Side-chain replacements in a minibinder against a PqqD family protein

The target is a PqqD family protein from unclassified Theionarchaea.

Target sequence, possibly a single domain: MNVSDTDVFKALTELIVMSEEEDGIYLYNFNTGREYTTNNTGKEILELCGDKTVREIAEIMAERHEGDFDFVLQDVKNFFEMVLEAGFVEKGDTE

Starting minibinder: MSEAEKFIAEKRQEAMKKMAALRRRFKKYVEEGKADEKLEPVVDELLKNVLQVVDEILGYAAKNPKEREELVELVDLIIDLAEGEVERLRNM

Nothing here is measured; all structures and outcomes are predictions.

The first trial makes the replacements R12→N, A20→K and R24→Q in the binder's first helix. R12 hydrogen-bonds to the backbone of target E14, A20 rests against target V17 and Y28, and R24 pairs with target E21 while touching Y26. Together they are predicted to weaken binding relative to the parent sequence, the best design so far. No reliable complex emerges, perhaps because both arginines are lost.

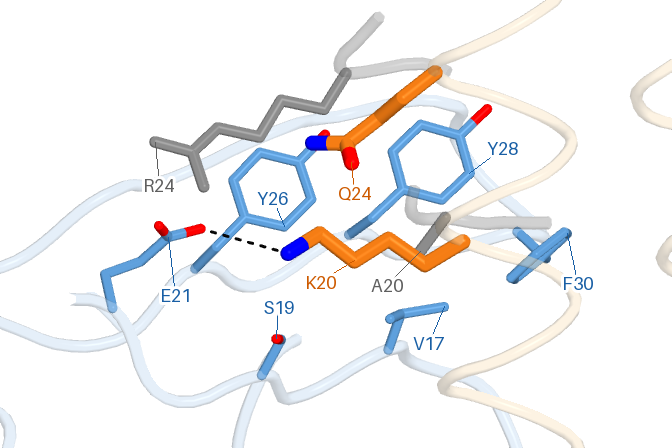
A20→K and R24→Q near target V17, E21, Y26 and Y28, with old side chains gray, new ones orange and target residues blue. Each close-up shows one of several predicted models, with close polar atoms joined by dashes; the description keeps to bonds found in a majority of the models.

Trial 2 combines M16→W, R24→Y and K27→N. M16 lies against target L15, I16 and F30, while R24 and K27 form salt bridges with target E21 and E35. The prediction flags a loss of affinity. The binding mode becomes uncertain, plausibly because neutral side chains cannot keep those ion pairs.

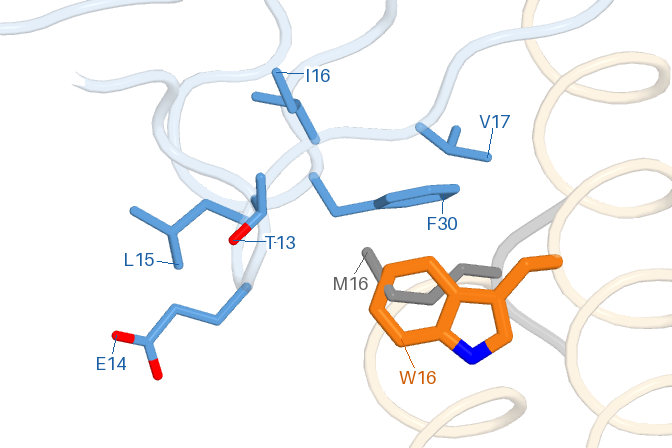
M16→W beside target L15, I16, V17 and F30.

Trial 3 joins R12→N with M16→V and K17→Y, altering residues that contact target E14, the L15/I16/F30 patch and V17, respectively. This set is predicted to underperform the parent sequence. Its placement is unresolved; asparagine and valine may be too short to reach the old partners.

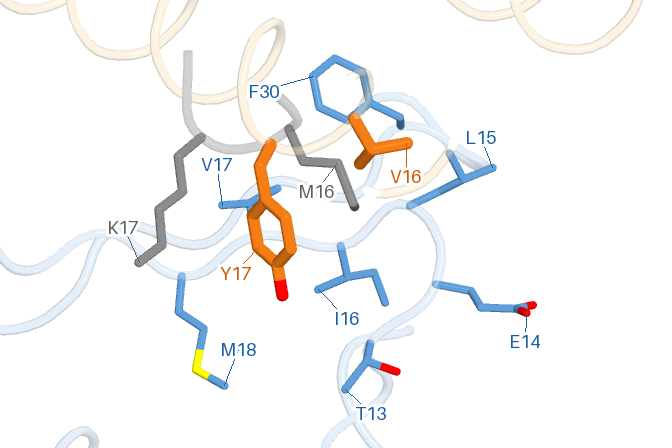
M16→V and K17→Y near target L15, I16, V17 and F30.

Trial 4 changes charges through A9→K, E40→K and K48→D. A9 has no steady partner. In the second helix, E40 sits near the like-charged target E35, and K48 grazes target F30 and N31. Predicted binding deteriorates, with no dependable pose. Removing a likely repulsion is evidently not enough in this combination.

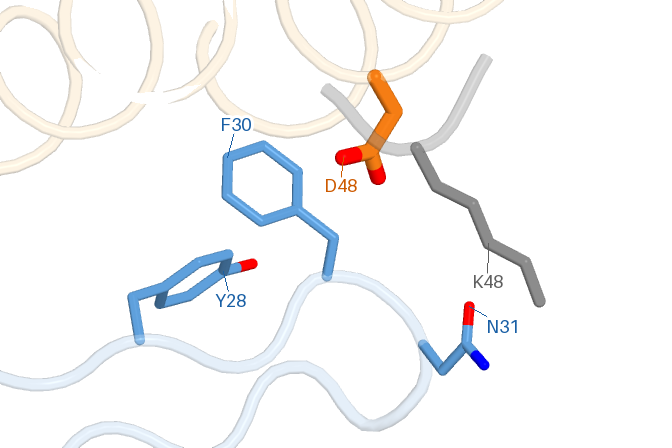
K48→D near target Y28, F30 and N31.

Trial 5 makes M19→I, D36→K and K48→L. M19 packs against target F30, D36 lies in a loop without lasting target contact, and K48 skirts the interface. The interface is expected to become weaker. No clear pose results, and the old contacts do not single out a cause.

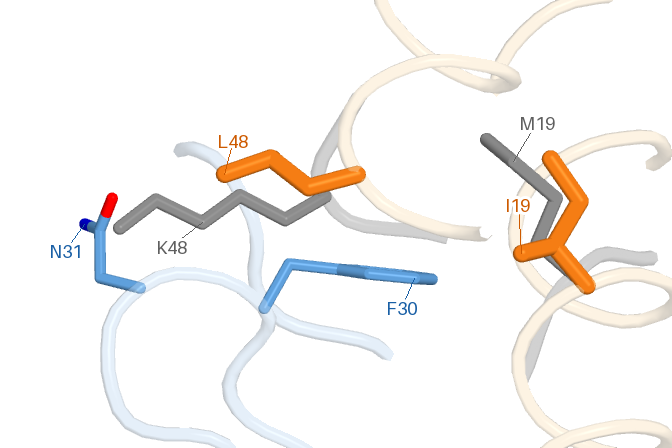
M19→I and K48→L beside target F30 and N31.

Trial 6 introduces Q13→Y and M19→Y. Q13 brushes target T13, I16 and V17, and M19 meets target F30. The variant is predicted to bind more weakly than the parent sequence. It docks without confidence, possibly because rigid rings fit less readily than the flexible originals.

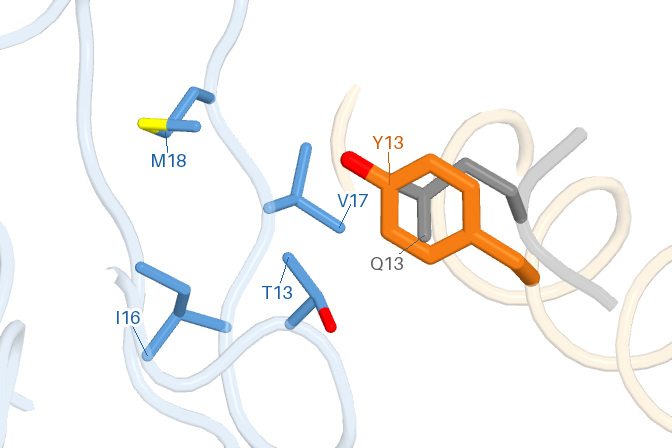
Q13→Y near target T13, I16 and V17.

Trial 7 makes only R12→Q, at the residue that hydrogen-bonds to the backbone of target E14. Its predicted effect is to weaken binding. This change alone leaves the pose uncertain, suggesting that arginine's reach or charge matters beside this acidic loop residue.

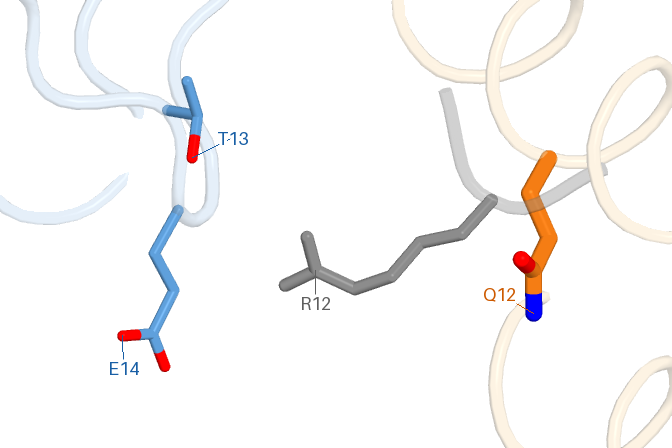
R12→Q beside target T13 and E14.

Trial 8 makes M16→L, at the residue lying against target L15, I16 and F30. The prediction indicates little change in affinity. Leucine touches target V17 and F30, and binder D44 gains contact with target G33. One medium-sized hydrophobic residue apparently serves as well as the other, and the parent sequence keeps M16.

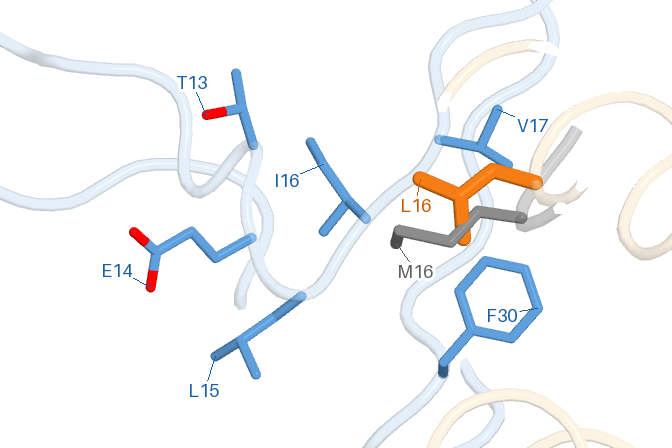
M16→L among target L15, I16, V17 and F30.

Trial 9 combines Q13→L, M16→F and K48→T. M16 packs into the patch around target F30, whereas Q13 and K48 touch the target only lightly. In prediction, the set falls behind the parent sequence. No settled complex appears; phenylalanine may fit poorly, although its effect is not isolated.

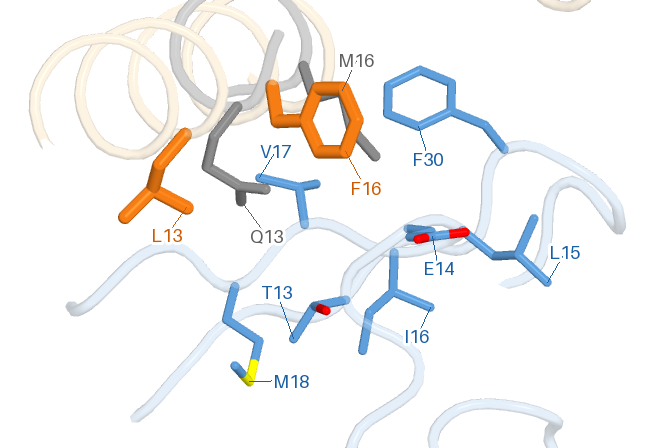
M16→F and Q13→L near target T13, I16, V17 and F30.

Trial 10 pairs A20→E with K48→H. A20 faces target V17 and Y28, and K48 borders target F30 and N31. Modelled binding worsens. The pose is undetermined, and a carboxylate may be costly against this largely nonpolar patch.

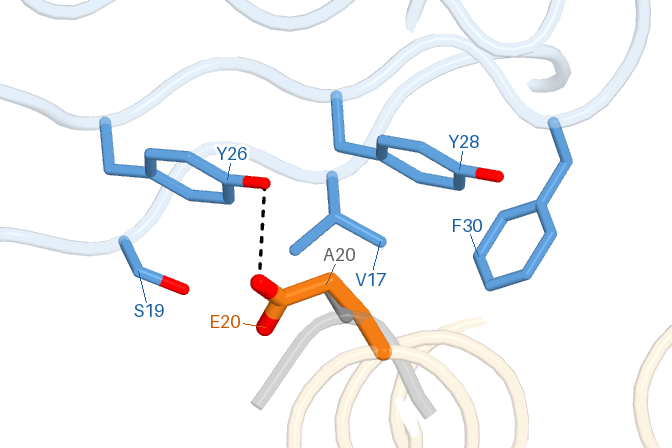
A20→E near target V17, Y26 and Y28.

Trial 11 makes K17→L, where the lysine lies against target V17. The interface is predicted to become much stronger. Leucine contacts target V17 and S19; elsewhere, binder D44 gains target G33 and binder A20 loosens from V17. Leucine probably covers the valine without the cost of partly burying a charge. It enters the parent sequence.

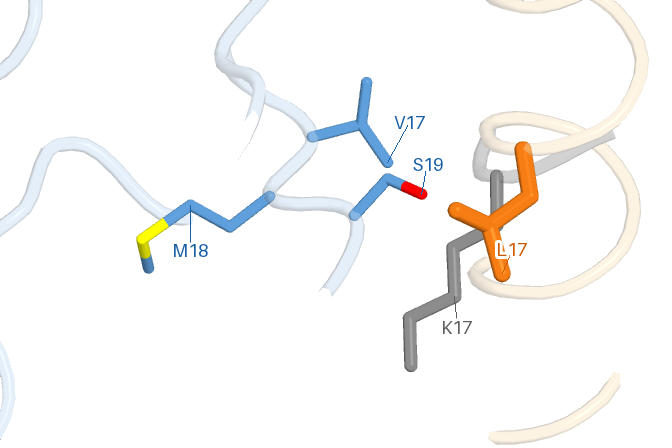
K17→L beside target V17, M18 and S19.

Trial 12 makes L17→D, R23→N and L47→N. L17 covers target V17 and S19, R23 lies against target Y28, and L47 meets target F30. The variant is expected to bind far more weakly than the parent sequence. It finds no convincing pose, probably because short polar groups cover these nonpolar surfaces poorly.

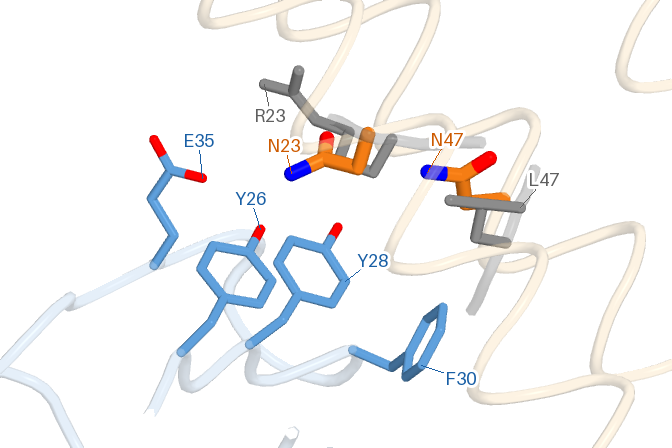
R23→N and L47→N near target Y28 and F30.

Trial 13 combines M19→W, R24→M and L51→M. M19 and L51 both touch target F30, while R24 contacts target E21 and Y26. These replacements sharply weaken predicted binding. The complex is poorly defined; crowding at F30 or loss of the salt bridge could be responsible.

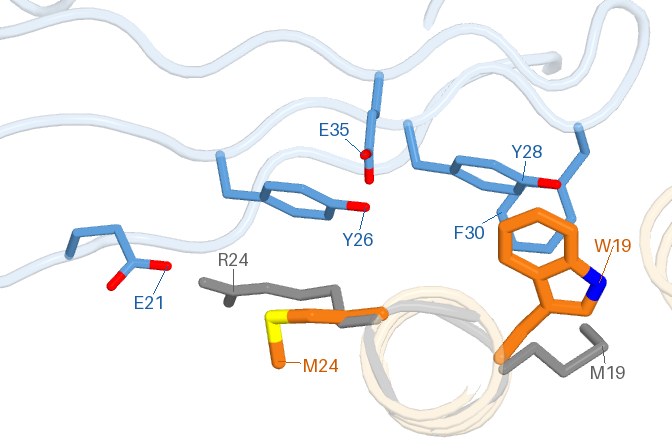
R24→M and M19→W near target E21, Y26 and F30, with the variant laid onto the earlier design's pose.

Trial 14 makes R12→Y, A20→S and R24→K. The arginines engage target E14 and E21, and A20 now only skims target V17, Y26, Y28 and F30. A large affinity loss is predicted. No reliable pose remains even though position 24 stays positive, and the loss of R12 is a plausible contributor.

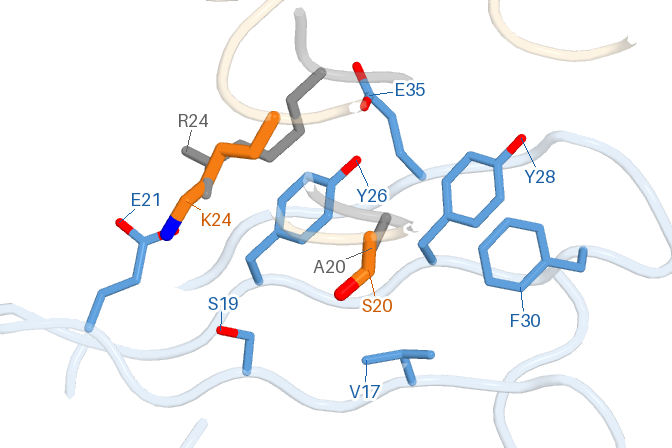
R24→K and A20→S near target V17, E21, Y26 and Y28.

Trial 15 pairs M16→L with A20→Y. M16 currently touches target I16, V17 and F30, and A20 makes glancing contacts around target Y28. The pair is predicted to fall far short of the parent sequence. Its placement is uncertain. Since M16→L was tolerated earlier, the tyrosine may be hard to accommodate among these particular neighbours.

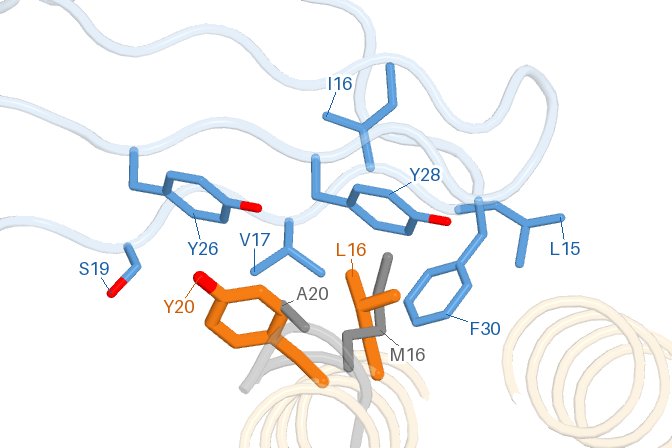
M16→L and A20→Y near target V17, Y26, Y28 and F30.

Trial 16 makes D44→N and L51→K in the second helix. D44 hydrogen-bonds to target Y28 and touches G33, while L51 packs against target F30. Predicted binding improves. N44 holds the old contacts only lightly, but K51 keeps F30, adds target L15 and hydrogen-bonds to the backbone of target E14. Lysine's hydrocarbon stem and charged tip plausibly suit this boundary, though neither replacement is tested alone. Both are carried forward.

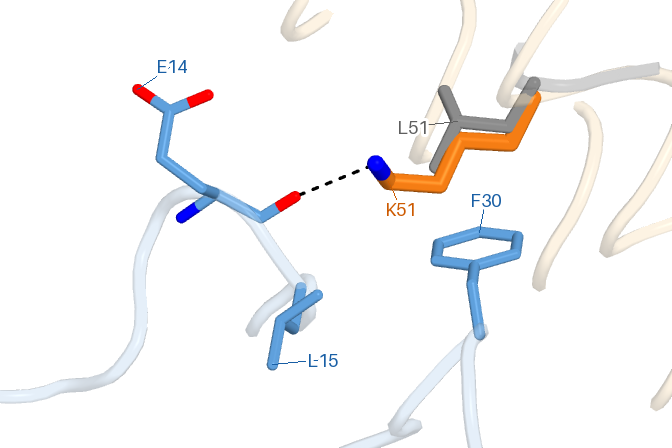
L51→K beside target E14, L15 and F30.

Trial 17 combines M16→L, A20→Y and R23→Y. M16 touches target I16, V17 and F30, while A20 and R23 both rest against target Y28. The modelled interface becomes much stronger. L16 contacts target V17 and F30, and Y23 keeps Y28. Y20 spreads across target V17, S19, Y26, Y28 and E35, hydrogen-bonding to the last. Binder R24 now packs against target E21 and forms a salt bridge with target D23.

The broad coverage by Y20 probably helps, yet the same replacements at 16 and 20 fared badly in trial 15. The difference could come from R23→Y, from the inherited N44 and K51, or from their combination. All three new replacements are kept.

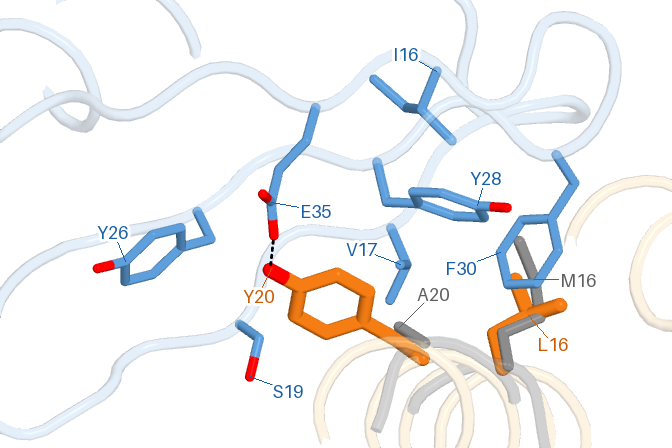
A20→Y and M16→L near target V17, S19, Y26, Y28, F30 and E35.

This last variant is the best overall, and is predicted to bind far better than the starting design. It carries M16→L, K17→L, A20→Y, R23→Y, D44→N and L51→K.

Final sequence: MSEAEKFIAEKRQEALLKMYALYRRFKKYVEEGKADEKLEPVVNELLKNVKQVVDEILGYAAKNPKEREELVELVDLIIDLAEGEVERLRNM

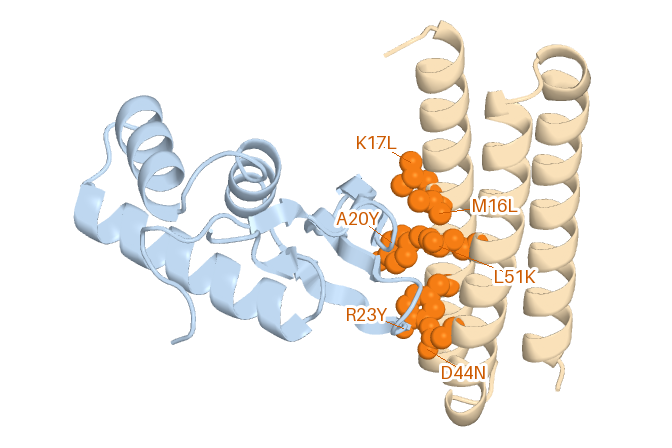
The whole final complex, with the target pale blue, the binder pale orange and side chains that differ from the start shown as orange spheres.

Against this target, the predictions favor a nonpolar and aromatic centre bordered by long, positively charged side chains. Leucine at binder position 17, over target V17, is the clearest single gain. Target F30 is well served by leucine or methionine at binder position 16, together with M19 and L47. Tyrosines at binder positions 20 and 23 suit the surface around target Y28, with N44 hydrogen-bonding to that residue, but Y20 is favored only in the company of Y23, N44 and K51.

At the border, the predictions favor binder R12 and K51 toward target E14, R24 toward target E21 and D23, and K27 toward target E35. They argue most directly against giving up R12. With less certainty, because the replacements come in groups, they also disfavor replacing R24, putting aromatic rings at binder positions 16 or 19, and placing short polar or acidic side chains over target V17, Y28 and F30.